The target is an HPt domain-containing protein, or possibly one domain of it.

Target sequence: MIYNLDKINEMAEGDMDFINSVISVFLDEVPQDLEGLEAALGQQNYEQVYQLAHKIKPNVDLLGMEQTRAVALQIETLGKNEANMNEIQAVFPVLKKDIHQVVSELKKDFNL

Starting nanobody, numbered sequentially along the chain: EVQLVESGGGLVQAGGSLRLSCVASGITFSLYNAAWYRQPPGNERDWVATIIGSFKFYADSVKGRFTVSRDNAKNTLYLQMNSLEPEDTATYYCWDHDSEIWGQGTLVTVSS

Folding the sequences together gives this model.
């Protein structure tokens, strides 16, 4: 299991509607943001790389995905600084793999 | 205060090997993100290798010849460089993502 709910549970304070809302937003938005980020890499669009990595980062952080968050942060910083597209392209497959995996796990664990 | 100190550079013949070290003070390796870059004489800084948690990434030009690693007990990042080529001649810098600090650099000269 690549994720945990420790941070979400602490924020929710027993509110299951909050937890379900966070998971729903993740499943609705993060896969599309990832597709957009991949397209931005192909277009060498640093601004979109920065913006989409910035948007994805807190979502994976909330799910306790520390290494995935670290990868998203690296992509965000390189995009912001318009530096080292080859480094971004090298690390991006890890972000893609982790997000695909957590989407699969969340759908299974929340019967979606 | 965070400091990064690179060492291990020098003059080596083509085909040779060197091991670079980057000692960090004031931070721990639990920060996850560190990298090696190099600046060839008269050229832009190039990405060499990145370590993010347990993941390792390499520029195409060094893949299979260089290995990045970390020793958390010594707060040290390593770059093992094998099968060195004259094109590897550069000042090598380590970089810590979280503190956004560069080391002073260590010169590697590869003679033909």

All structures and binding outcomes here are computed, and none is measured.

Does F57I, in the nanobody's CDR2, do anything to binding at all?

Prediction: Yes, it weakens it greatly. Phe57 rests against Ala90, Val91 and Val94 on a target helix, and with isoleucine the model finds no reliable placement for the binder. A broad aromatic ring probably covers this hydrophobic patch better than a shorter, branched side chain. The starting sequence remains the working design.

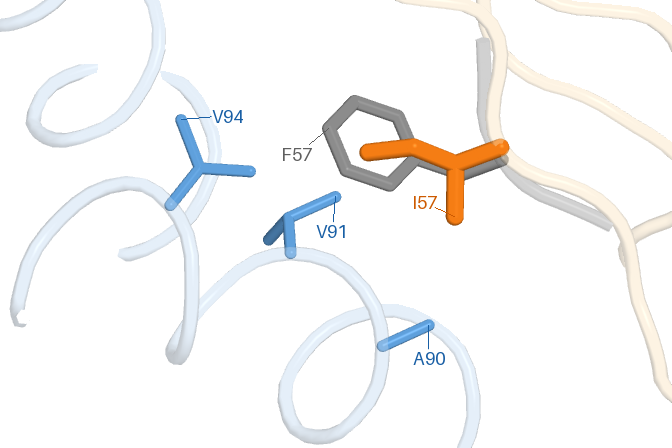
F57I beside target Ala90, Val91 and Val94, with the old side chain gray, the new one orange and the target's residues blue. Throughout, dashed lines are the polar contacts of just the one model drawn; the discussion ignores those that don't recur across predictions.

Would G53A, also in CDR2, hurt how this binder sticks to the target?

Prediction: Yes, it is expected to hurt. Gly53 only grazes target Gln67, whereas alanine presses against it, and binder Ile52 and Phe55 pick up target Val91 and Val71, respectively. These gains do not explain the loss, though the loop may need glycine's backbone freedom. Gly53 stays.

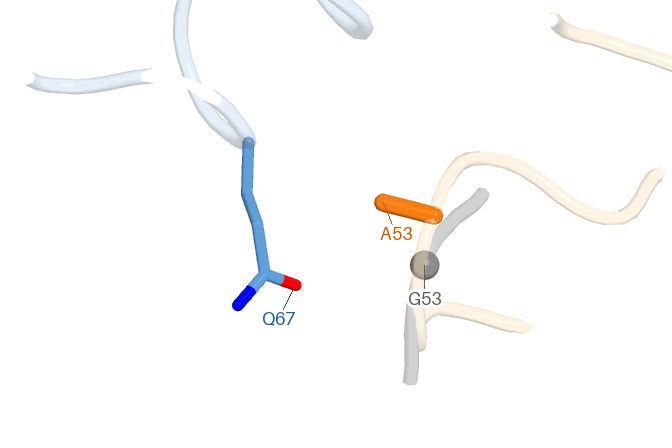
G53A next to target Gln67.

Would swapping the working design for the S54E variant improve our hit?

Prediction: Yes, an improvement. Ser54 in CDR2 hydrogen-bonds to target Gln67 through both backbone and side chain. Glutamate keeps only the backbone bond, while binder Phe55 gains contact with target Val71. The serine hydroxyl seems dispensable, but the benefit has no clear source. S54E is carried forward.

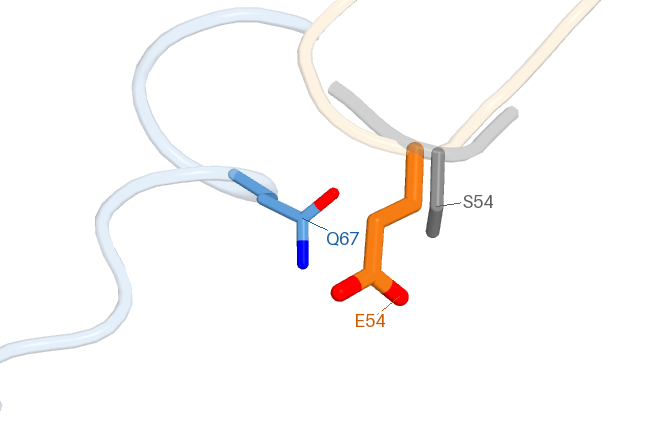
S54E next to target Gln67.

Should I52F be considered a gain-of-binding variant?

Prediction: No, it loses a great deal of binding. Phenylalanine meets the same target residues as Ile52 in CDR2: Ala70, Val71 and Gln74. Despite some new contacts elsewhere, binder Tyr32 loses target Ala70, Glu54 loses its bond to target Gln67, and His97 leaves target Leu73. The larger ring may push its neighbors out of position. Ile52 stays.

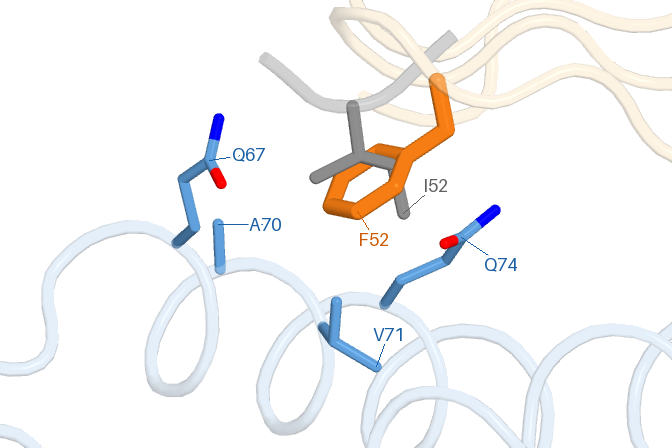
I52F among target Gln67, Ala70, Val71 and Gln74.

Does Y32F+T50S+H97L change binding at all?

Prediction: Yes, it weakens it. In CDR1, Phe32 gives up tyrosine's contact with target Ala70. In CDR2, Ser50 preserves threonine's hydrogen bond to target Glu87. In CDR3, Leu97 lies against target Leu73, Gln74 and Thr77 but cannot make histidine's hydrogen bond to Thr77. Binder Phe55 also loses target Gln67. No single substitution can be blamed, and none is kept.

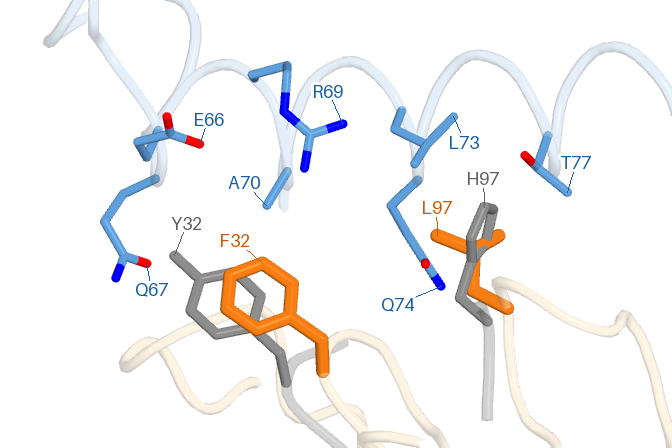
H97L and Y32F near target Ala70, Leu73, Gln74 and Thr77.

Would F55Y hurt the binder's hold on the target?

Prediction: No, it should actually help. Tyrosine keeps this CDR2 ring's contacts with target Gln67, Val71 and Val94 and adds a hydrogen bond to target Asp98. Its hydroxyl plausibly suits a spot where hydrophobic surface meets a charged residue. F55Y joins the working design.

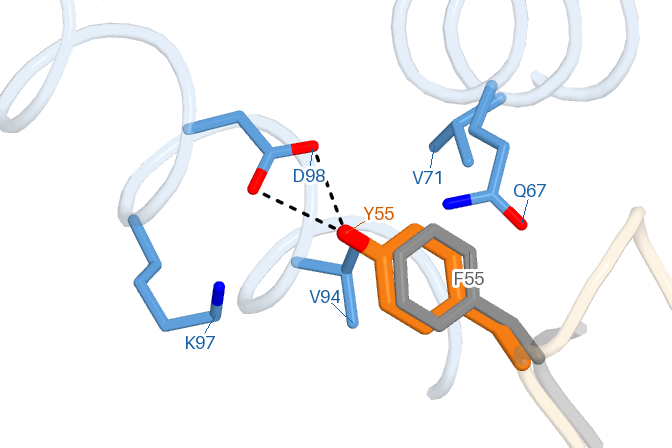
F55Y beside target Gln67, Val71, Val94 and Asp98.

Would replacing the working design with the N33F variant improve our hit?

Prediction: No, a major setback. Asn33 in CDR1 hydrogen-bonds to target Gln74, and with phenylalanine no dependable bound arrangement emerges. The ring cannot replace that bond and is probably too bulky for the site. Asn33 stays.

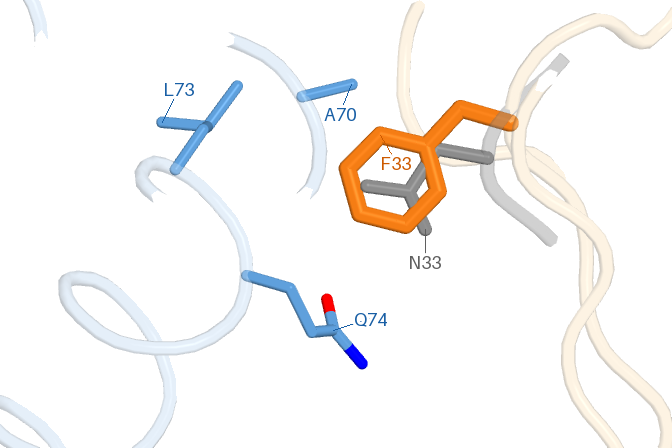
N33F near target Ala70, Leu73 and Gln74.

With Glu54 and Tyr55 now in the binder, should F57I be considered a gain-of-binding variant?

Prediction: No, it loses binding. This time the complex does take shape, with Ile57 touching target Ala90 and Val91 but missing Val94, which phenylalanine reaches. That supports the idea that this position needs to span the whole patch. Phe57 stays.

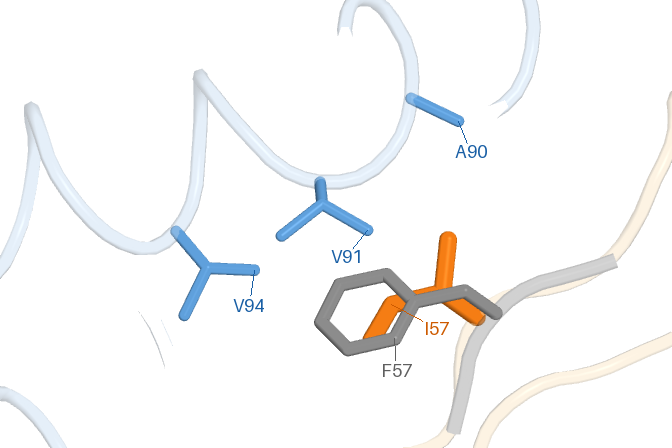
F57I beside target Ala90, Val91 and Val94.

Does T50N+Y55I+F57Y have any effect on binding?

Prediction: Yes, it weakens it severely. These CDR2 substitutions alter the threonine bonded to target Glu87 and both rings that meet target Val94. The model cannot place the variant with any certainty, so its contacts are unknown and the cause cannot be singled out. The working design is unchanged.

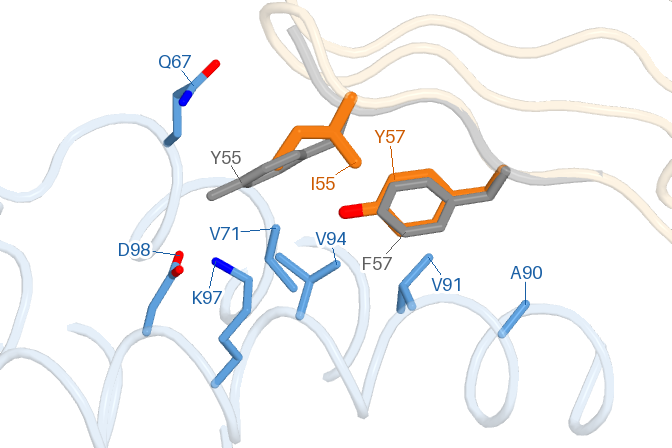
Y55I and F57Y, laid onto the earlier design's pose, near target Gln67, Val71, Ala90, Val91 and Val94.

Would H97A hurt how the binder sticks?

Prediction: No, it should help. His97 in CDR3 lies against target Leu73 and Thr77 and hydrogen-bonds to the latter, while alanine merely brushes target Gln74. Binder Trp47 and Tyr55 also lose hydrogen bonds to target Glu87 and Asp98, respectively. In exchange, binder Asn33 settles against target Ala70, Tyr37 against target Asn84, and Trp95 against target Thr77. Removing bulk may let the surrounding residues fit more closely. H97A is carried forward.

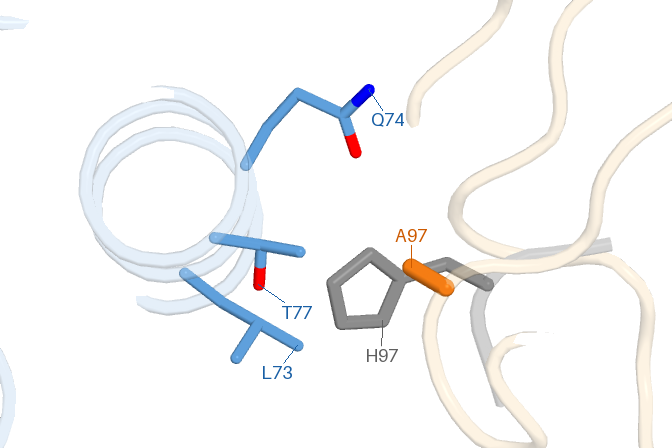
H97A near target Leu73, Gln74 and Thr77.

Would trading the working design for Y32F+G53W+W95Q improve our hit?

Prediction: No, a setback. Phe32 again lacks tyrosine's contact with target Ala70, and Gln95 in CDR3 lacks tryptophan's contact with target Thr77. Trp53 reaches target Glu66 and Gln67, but binder Tyr55 loses Gln67. The new surface apparently fails to offset the losses, although the separate effects are unknown. None is kept.

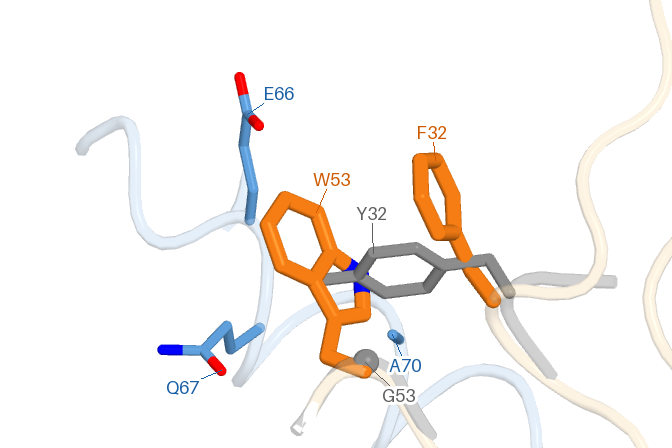
G53W and Y32F near target Glu66, Gln67 and Ala70.

Does F57M count as a gain-of-binding variant?

Prediction: No, it loses binding by a wide margin. Methionine retains target Ala90 but leaves both Val91 and Val94. Together with the isoleucine results, this suggests that a hydrophobic side chain is not enough and that the flat, rigid ring matters. Phe57 stays.

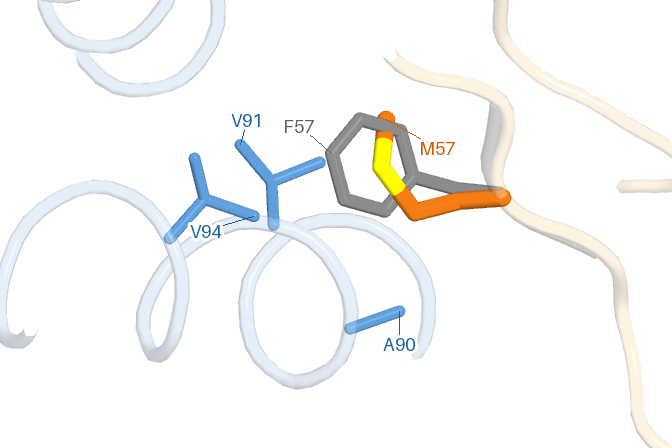
F57M beside target Ala90, Val91 and Val94.

Does Y55T do anything to binding?

Prediction: Not really, it is about neutral. Threonine trades tyrosine's packing against target Gln67, Val71 and Val94 for a hydrogen bond to Gln67. Binder Ile52 adds a backbone bond to that same glutamine, and Trp95 gains target Gln74. These may compensate, so a ring seems optional here. Tyr55 stays for now.

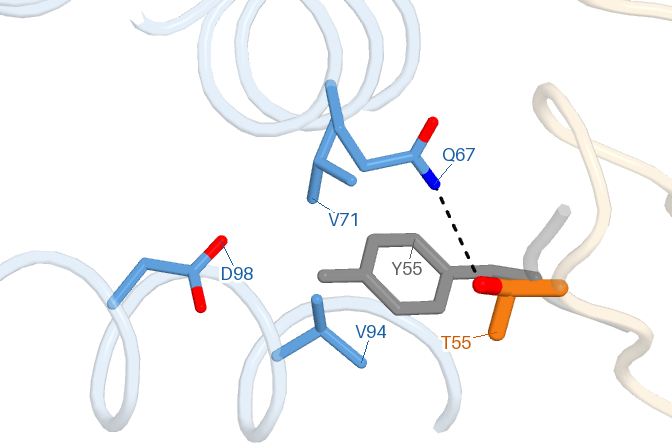
Y55T near target Gln67, Val71, Val94 and Asp98.

Would E54S hurt the binder's grip on the target?

Prediction: No, it likely has no real effect. Restoring serine brings back the side-chain hydrogen bond to target Gln67, and the backbone bond persists. Glutamate's earlier advantage does not show in this background, so it may depend on the surrounding residues. Glu54 is retained.

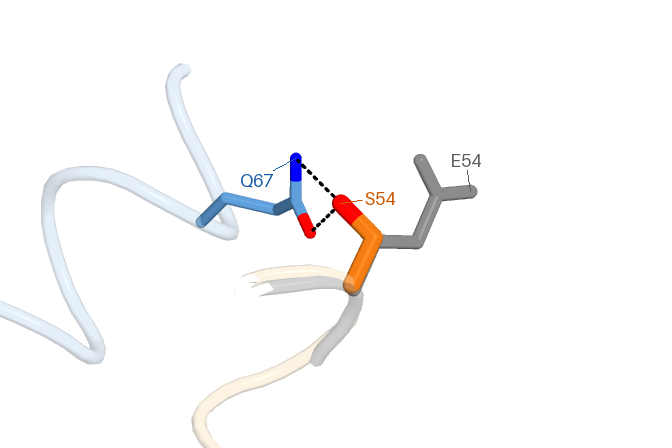
E54S next to target Gln67.

Would swapping the working design for Y32H+N33L+T50Y improve our hit?

Prediction: No, a large setback. His32 loses target Ala70. Leu33 touches target Gln74 but forfeits asparagine's hydrogen bonds to it and to the Ala70 backbone. Tyr50 keeps a bond to target Glu87 and adds target Gln74 and Val91, while binder Tyr55 regains target Asp98. However, framework Tyr37 loses target Asn84 and Glu87, and framework Trp47 loses target Asn86. Crowding and lost polar bonds may both contribute, and none of the substitutions is kept.

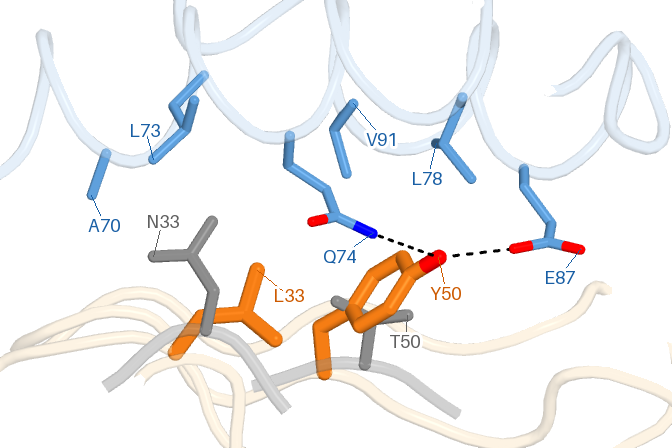
T50Y and N33L among target Ala70, Gln74, Glu87 and Val91.

Should D98N, in the binder's CDR3, be considered a gain-of-binding variant?

Prediction: No, binding is essentially neutral. Aspartate and asparagine both only skim target Leu73. Removing the charge leaves a small polar side chain, which presumably has little more to offer a leucine. The working design is unchanged.

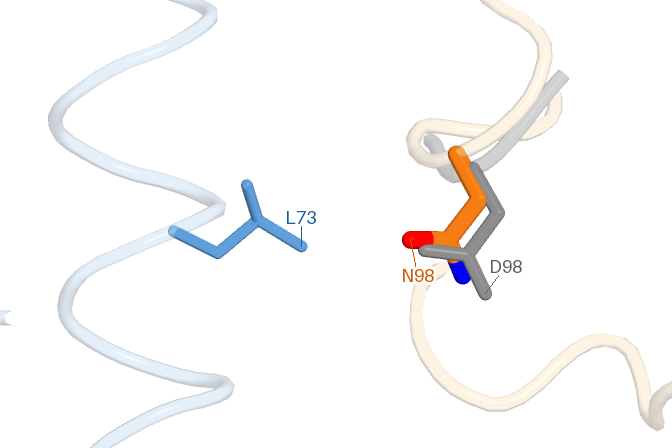
Binder D98N near target Leu73.

Does Y32K+T50D+I52W affect binding at all?

Prediction: Yes, it weakens it sharply. The original residues meet target Ala70, Val71, Gln74, Glu87 and Val91, and the variant has no trustworthy placement. Asp50 could repel target Glu87, and Trp52 could crowd the site as phenylalanine seemed to, but neither effect is isolated. None is kept.

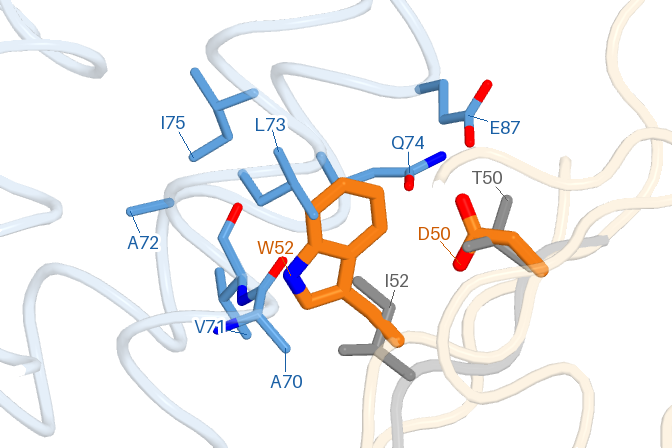
I52W and T50D, laid onto the earlier design's pose, near target Ala70, Val71, Gln74 and Glu87.

Would F29L+Y55L+D98I hurt how this binder sticks to the target?

Prediction: No, it should help. Position 29 in CDR1 has no lasting target contact before or after. Leu55 keeps target Gln67 and Val94 but lets go of Val71. Ile98 sits against target Leu73, which aspartate hardly reached. Binder Trp95 also gains target Leu78, and binder Glu100 hydrogen-bonds to target Asn81. Pairing isoleucine with leucine is a plausible benefit, but the credit belongs to the combination, which is carried forward.

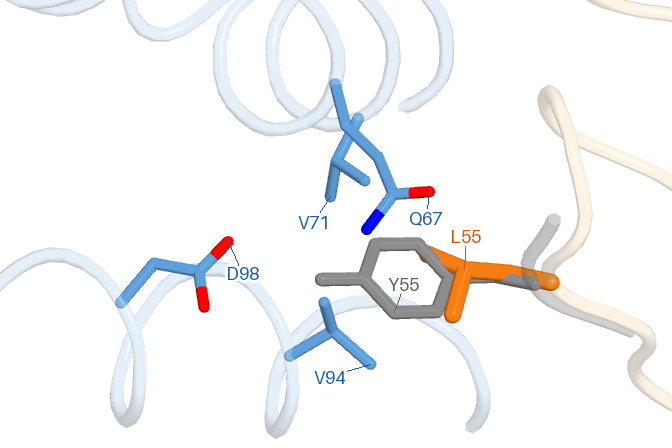
Y55L near target Gln67, Val71, Val94 and Asp98.

The best design overall is therefore F29L+S54E+F55L+H97A+D98I relative to the start, and it is predicted to bind far better, with a well-defined modelled interface.

Final sequence: EVQLVESGGGLVQAGGSLRLSCVASGITLSLYNAAWYRQPPGNERDWVATIIGELKFYADSVKGRFTVSRDNAKNTLYLQMNSLEPEDTATYYCWDAISEIWGQGTLVTVSS

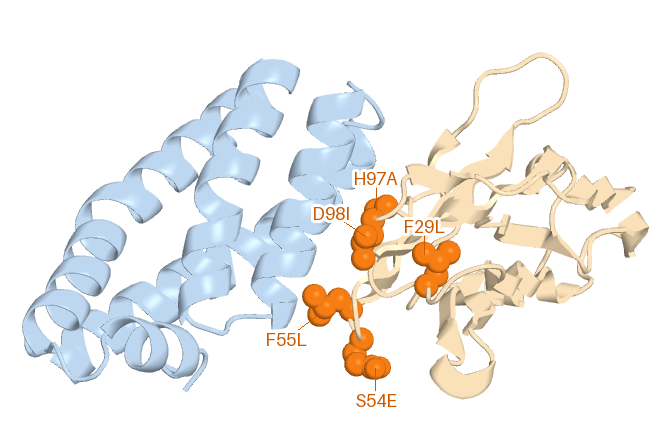
The whole final complex, with the target pale blue, the binder pale orange and the side chains that differ from the start as orange spheres.

For this target, the predictions favor hydrophobic side chains of the right shape, supported by well-placed hydrogen bonds. Binder position 57 is best served by phenylalanine spanning target Ala90, Val91 and Val94, and position 52 by isoleucine against target Ala70, Val71 and Gln74. Compact, polar Asn33 bonds to target Gln74 and the Ala70 backbone, with binder Tyr32 also resting on Ala70. The hydroxyls of binder Tyr37 and Thr50 engage target Glu87, while binder Trp47 covers target Asn86, Glu87 and Ala90.

In CDR3, the predictions favor a small residue at 97. The best design pairs it with Trp95 against target Thr77 and Leu78, Ile98 against target Leu73, and Glu100 forming a salt bridge to target Lys80 and a hydrogen bond to target Asn81. Binder positions 54 and 55 appear more tolerant, with glutamate or serine at the first and tyrosine, threonine or, in combination, leucine at the second.

The predictions argue against isoleucine or methionine at binder position 57, aromatic bulk at 33 or 52, and enlarging Gly53. Replacing binder Tyr32 or Thr50 also warrants caution, although both were changed only alongside other substitutions.